Q: The target is large ribosomal subunit protein eL30 from Tetrahymena thermophila: MVKKVTQDNIQSKLALVMRSGKATLGYKSTIKAIRNGTAKLVFISNNCPTVRKSEIEYYASLAQISIHHFVGSNVELGTACGKYHRCSTMAILDAGDSDILKTE

The starting binder is a nanobody, numbered sequentially like the target: EVQLVESGGGLVKPGGSLRLSCAASGFTISDYTLAWFRQAPGKEREFVSAILVSGVTNYADSVKGRFTISRDNAKNSLYLQMNSLRAEDTAVYYCAASRWWSWRRGTVSGAVWGQGTLVTVSS

The predicted pose of the binder on its target:
């Protein structure tokens, strides 16, 4: 199976954050991380409910937090974070060894 | 093929108005942050305005209250209504679409860019 380099890079970078850095997954924890100033970058899945997406974007705009609109669904974002559950939003708190913050 | 094409630029007198359009083809804009940037001769490209997937907007201080960004996902298009134009607004205007948005830097990464449309504000 041949993978696109760009897509592998995002998934690989998230996996490295999960191994070497800090992240919080889920809508409530993502909002909290934005509001308390610990979030460095937020991912939103392509099927995140409209109201939740709007709230994340609003709080990120107030706190000047960068956003990535993830190509995949909440299943795919959860898998990219190394989890066996869906994840519609998540925040990176510490990139660790990942260069994901340079991509933004 | 993925493409953005701007239109609506032209010559206008100070105080006038123009509406820029940006049509996307080869992809749907619904999951993208959309933005306008501009570049005057001899200057760096600068941020003008962005509209996120949910409709949250941001404007450069120099254009607040005069420019309005909007998106129409059904028409796969982005717009910029420019009112009360000034000579300093003279530039080539570019539209961009990206899955990345940095509020702090007012920049997009990995974006699809248009080729630009010229706006000249002159007496």
């Amino acid at each position: 199976m041949v993978k696109k380099v760009t897509q592998d890079n995002i998934q690989s970078k998230l996996a490295l954050v999960m191994r070497s850095g800090k992240a919080t997954l889920g809508y409530k924890s993502t909002i909290k991380a934005i509001r308390n100033g610990t979030a460095k970058l937020v991912f939103i899945s392509n099927n995140c409910p409209t109201v939740r997406k709007s709230e994340i974007e609003y709080y990120a705009s107030l706190a000047q937090i960068s956003i990535h609109h993830f190509v995949g669904s909440n299943v795919e974002l959860g898998t990219a974070c190394g989890k066996y559950h869906r994840c519609s939003t998540m925040a990176i708190l510490d990139a660790g060894d990942s260069d994901i913050l340079k991509t933004e | 093929e993925v493409q953005l094409v701007e239109s609506g630029g032209g010559l206008v007198k100070p105080g006038g108005s123009l509406r820029l359009s940006c049509a996307a083809s080869g992809f749907t804009i619904s999951d993208y942050t959309l933005a306008w940037f501009r570049q005057a001769p001899g200057k760096e490209r600068e941020f003008v305005s962005a509209i996120l997937v949910s409709g949250v907007t941001n404007y450069a201080d120099s254009v607040k209250g005069r420019f309005t960004i909007s998106r129409d996902n059904a028409k796969n298009s982005l717009y910029l209504q420019m009112n009360s134009l000034r000579a300093e607004d003279t530039a080539v205007y570019y539209c961009a679409a990206s899955r990345w948005w940095s509020w702090r830097r007012g920049t997009v990464s990995g974006a699809v860019w248009g080729q630009g449309t010229l706006v000249t504000v002159s007496s």

A: Every structure and effect on binding here is a computational prediction, not a measurement.

Q: Binder Trp100, in CDR3, touches target Ile10, Leu41, Thr103 and Glu104 and hydrogen-bonds to His68. Does W100L favour binding or disfavour it?

A: Neither, the prediction suggests, so Trp100 stays. Leucine keeps only packing against target His68, implying that the large ring is dispensable.

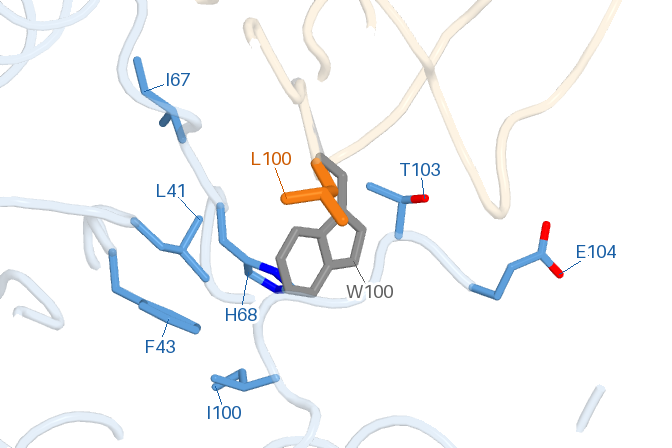
W100L beside target Leu41, His68 and Thr103, with the old side chain gray, the new orange and target residues blue. In every panel, a dashed line is a polar contact in that particular model; a bond that most other predictions lack is treated as absent in the text.

Q: Binder Arg99 hydrogen-bonds to the target backbone at His69 and Phe70, Asp31 grazes the target, and Ser98 and Val108 make no lasting contact. Would D31T, S98A, R99N and V108L make binding worse or better?

A: Far worse, as modelled. No reliable pose emerges, so contacts cannot show which replacement matters.

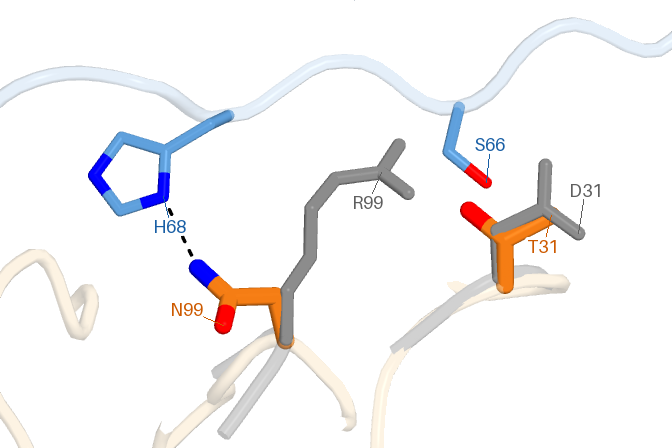
R99N and D31T with target Ser66 and His68, the old binder overlaid on the new pose.

Q: In CDR3, Arg99 also touches target Val71, Trp101 pairs backbones with target Ile67, Trp103 covers target Ala60, Ser61, Gln64 and Ile65, and Arg104 brushes that glutamine. Is the binder improved by R99L, W101Y, W103F and R104K?

A: It appears so in the prediction, and this becomes the running best. Leu99 lies against target Gln7, His69 and Val71, Phe103 reaches target Ile67, and the backbone pairing survives. Compact hydrophobic groups may fit better, though no replacement earns individual credit.

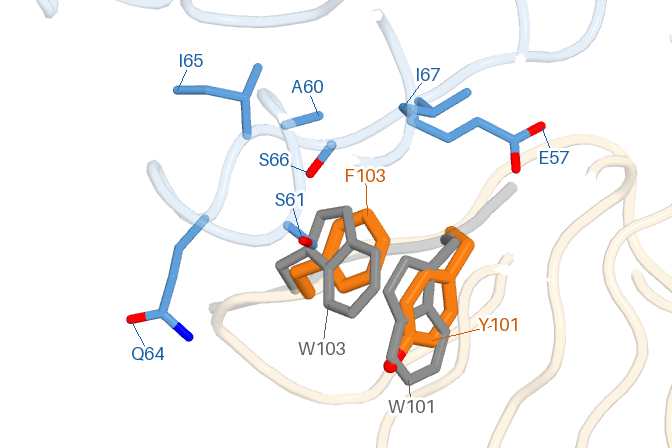
W103F and W101Y near target Ala60, Ser61, Gln64 and Ile67.

Q: In CDR2, Val53 touches target Lys53 and His69, while Ser54 hydrogen-bonds to target Glu57. With V53P and S54T, plus F103W and K104R beside target Gln64, does the variant retain less affinity than the running best?

A: Yes, far less is predicted. Pro53 loses target Lys53, although the other new residues add contacts. Proline may strain the loop, but its effect is not isolated.

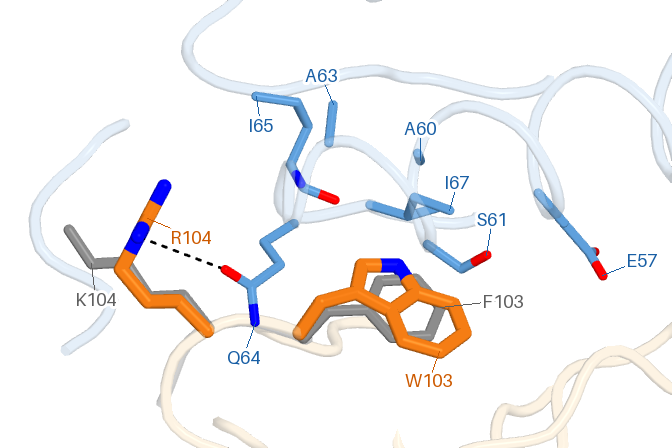
F103W and K104R near target Ala60, Gln64 and Ile65.

Q: What is the net effect of S54A alone, removing the binder hydroxyl that bonds to target Glu57?

A: A slight computed gain, which is carried forward. Ala54 rests against target Lys53 and Ser54 and keeps its backbone bond to Glu57, while binder Gly55 adds another. A methyl group may suit this helix surface better than a hydroxyl that must shed water.

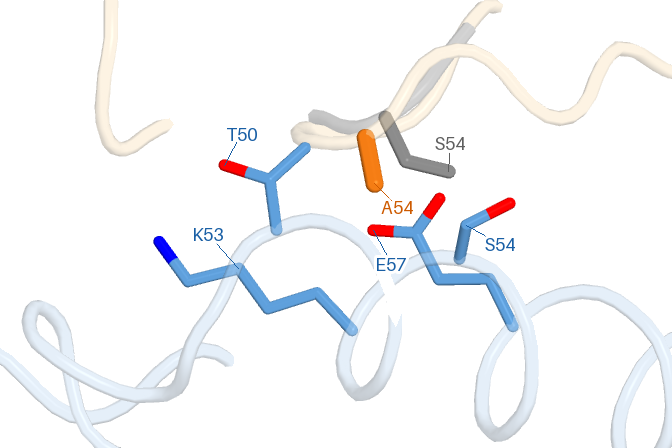
S54A beside target Lys53, Ser54 and Glu57.

Q: Binder Lys104 only skims target Gln64. Would you expect K104Y to loosen the hold?

A: No, the modelled hold is about the same, and Lys104 stays. Tyrosine also just skims that glutamine, suggesting a peripheral position.

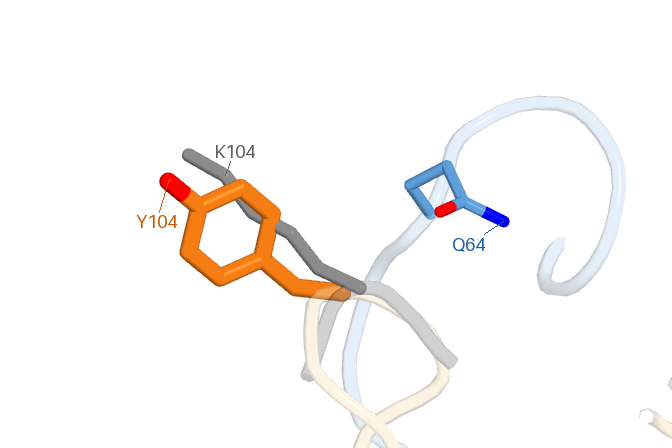
K104Y beside target Gln64.

Q: Binder Leu99 now touches target His68 and Val71, while Ala54, Phe103 and, faintly, Lys104 meet the target stretch from Lys53 to Ile67. Do A54S, L99S, F103W and K104R favour binding or disfavour it?

A: They strongly disfavour predicted binding. Ser99 keeps the backbone pairing with target His69 but loses Val71, and the other replacements restore starting residues. Lost hydrophobic packing plausibly contributes.

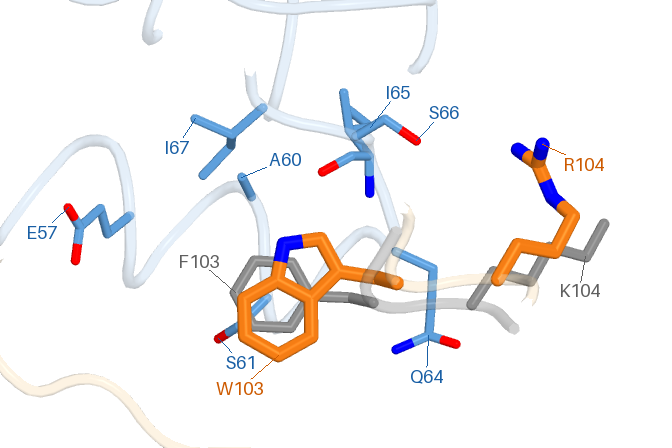
F103W and K104R near target Ser61, Gln64 and Ile65.

Q: Binder Val53 meets target Glu57 and His69, Ser102 grazes target Ser66, Phe103 covers the target's Ala60 patch, and Phe27 has no stable contact. Would F27L, V53T, S102T and F103H make binding worse or better?

A: Much worse, by prediction. The threonines add hydrogen bonds to target Glu57 and Ser66, but His103 retains only a glancing contact with target Gln64. Polar bonds may not compensate for the phenyl ring's packing.

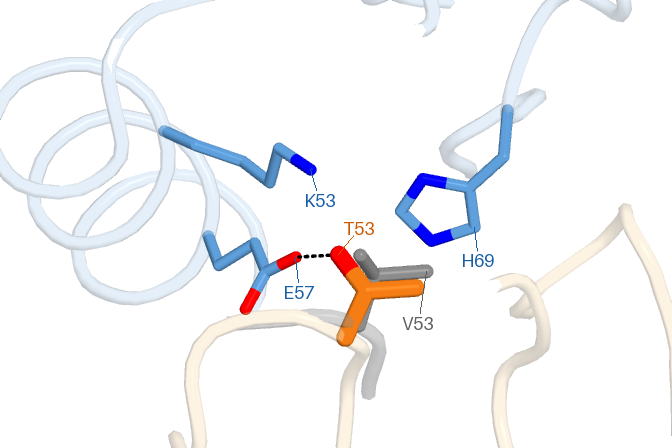
V53T among target Lys53, Glu57 and His69.

Q: Is the binder improved by S102H alone, replacing the serine that grazes target Ser66?

A: It appears so, slightly, in the prediction, and His102 joins the running best. It hydrogen-bonds to target Ser66 and rests against both Ser66 and Glu104, so its longer reach probably helps.

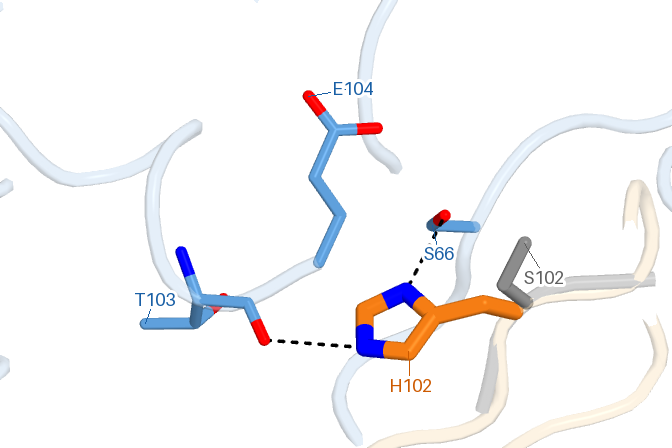
S102H beside target Ser66, Thr103 and Glu104.

Q: Binder Leu52 touches target Glu57 and His69, Leu99 and Phe103 cover the target's Val71 and Ala60 patches, and Ala97 has no regular partner. Does the L52Y, A97I, L99Q and F103L variant retain less affinity?

A: Yes, far less is expected. The binder cannot be placed reliably, so disrupted hydrophobic packing is only a guess.

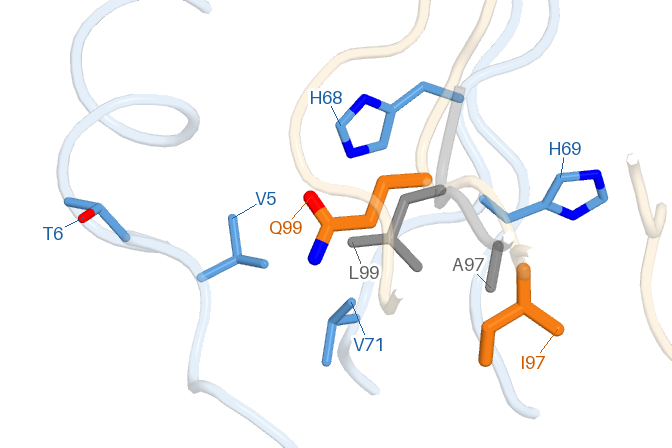
L99Q and A97I with target His68, His69 and Val71.

Q: Binder Val53 and Ala54 sit against the target helix at Glu57, Phe103 lies farther along it, and Ser98 makes no consistent contact. What is the net effect of V53Y, A54H, S98V and F103H?

A: A large predicted loss. Bulkier CDR2 residues might crowd the helix, but there is no trustworthy pose to confirm that.

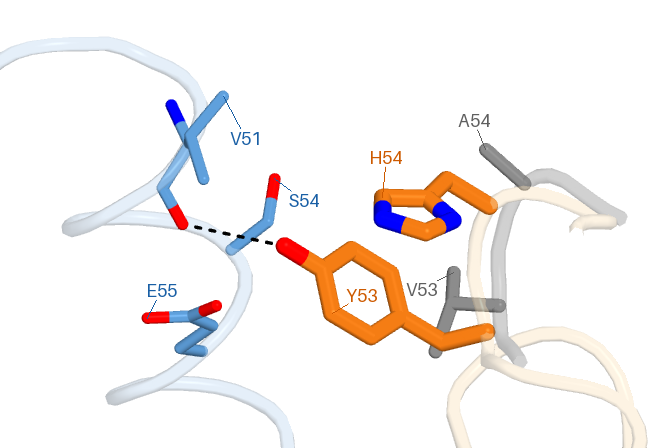
V53Y and A54H with target Val51, Ser54 and Glu55, the old binder overlaid on the new pose.

Q: Binder Gly55 bonds to target Glu57 and Trp100 to target His68, while Lys104 skims target Gln64 and Val112 touches target Val2. Would G55D, W100N, K104T and V112I loosen the hold?

A: Yes, the computed hold loosens greatly, and the pose is uncertain. Aspartate could repel target Glu57, and asparagine may be too polar for binder position 100, but neither idea is tested separately.

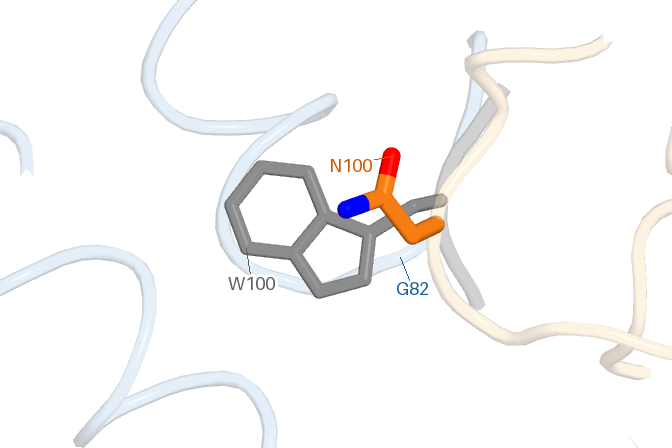
W100N with target Gly82, the old binder overlaid on the new pose.

Q: Binder His102 spans target Ser66 and Glu104. Does H102N favour binding or disfavour it?

A: Neither, as modelled, so histidine stays. Asparagine hydrogen-bonds to both partners, suggesting that either polar side chain can bridge them.

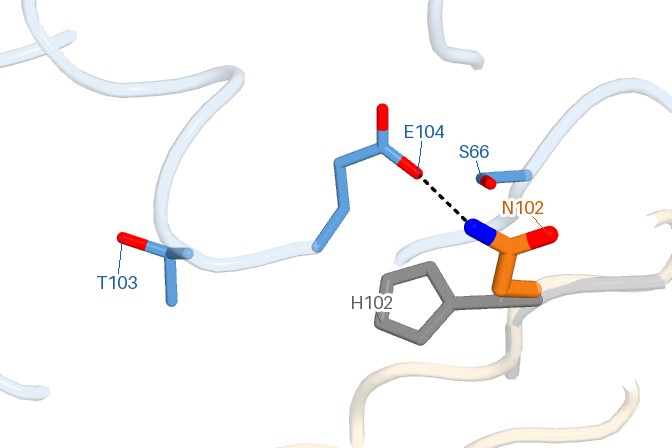
H102N beside target Ser66 and Glu104.

Q: Binder Tyr32 brushes target Lys4, Tyr101 pairs with target Ile67, Val112 touches target Val2, and Ala97 lacks a steady partner. Would Y32D, A97F, Y101I and V112M make binding worse or better?

A: Far worse, the prediction says. Ile101 keeps the backbone pairing, but the binder shifts, with Asp32 meeting target His69 and Met112 meeting target Lys4 and Val71. The contacts identify no single cause.

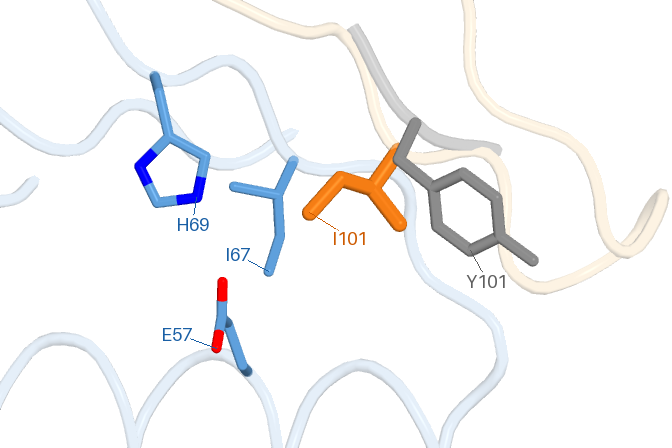
Y101I near target Glu57, Ile67 and His69.

Q: Binder Asp31, in CDR1, now hydrogen-bonds to target Asn46. Is the binder improved by D31T?

A: It appears not; predicted binding hardly changes, and Asp31 stays. Threonine only grazes target Asn46 and His69, so that bond probably contributes little.

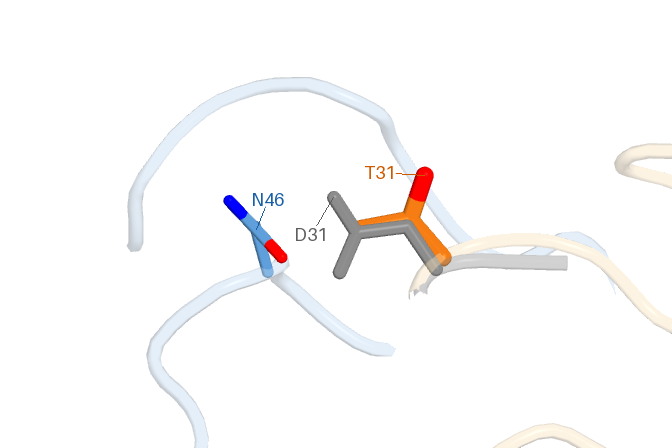
D31T beside target Asn46.

Q: Binder Ala54 and Phe103 lie along the target helix, Lys104 brushes target Gln64, and Gly106 has no lasting contact. Does the A54S, F103W, K104R and G106L variant retain less affinity?

A: Yes, slightly less is predicted, despite a salt bridge from Arg104 to target Glu104. Trp103 keeps phenylalanine's partners. The same reversions fare much worse alongside L99S, hinting that Leu99 matters, although the variants also differ elsewhere.

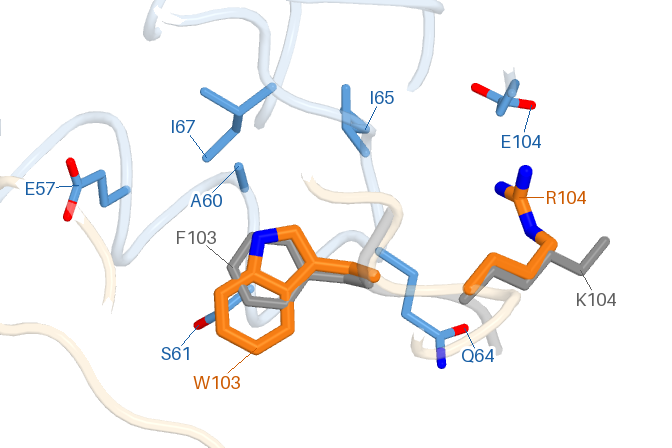
F103W and K104R near target Ala60, Gln64 and Glu104.

Q: Binder Val53 rests on target His69 and bonds through its backbone to Glu57. Would you expect V53K to loosen the hold?

A: Yes, the modelled hold loosens sharply. Those contacts persist, but the new lysine sits close to the target's own Lys53, making charge repulsion the likely reason.

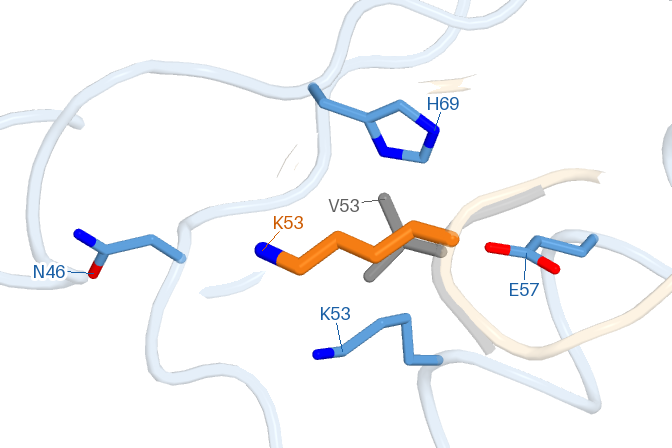
V53K among target Lys53, Glu57 and His69.

Q: Which design is best overall?

A: The one carrying S54A, R99L, W101Y, S102H, W103F and R104K, predicted to bind far better than the start: EVQLVESGGGLVKPGGSLRLSCAASGFTISDYTLAWFRQAPGKEREFVSAILVAGVTNYADSVKGRFTISRDNAKNSLYLQMNSLRAEDTAVYYCAASLWYHFKRGTVSGAVWGQGTLVTVSS

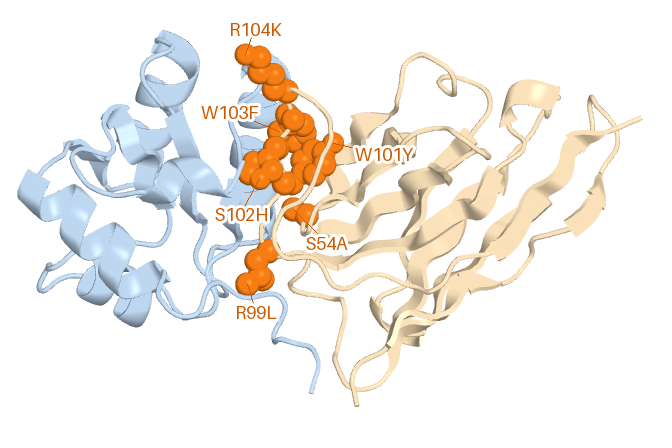
The final complex, with the target pale blue, the binder pale orange and changed side chains as orange spheres.

Q: What does this target want from a binder?

A: The predictions favour a CDR3 whose backbone at positions 99 and 101 pairs with target His69 and Ile67, supported by hydrophobic side chains. Binder Leu99 suits target Val71 and Phe103 suits the target patch of Ala60, Ser61 and Ile67, though both conclusions rest on combined replacements. Binder position 100 accepts tryptophan or leucine, and 102 suits histidine or asparagine bridging target Ser66 and Glu104.

In CDR2, they favour small, uncharged residues, Val53, Ala54 and Gly55, presenting their backbone to target Glu57. Binder positions 31 and 104 appear tolerant. The predictions argue against positive charge at binder position 53 and, less certainly, against bulky CDR2 replacements or small polar residues at 99 and 100. Extra hydrogen bonds alone do not assure a predicted gain.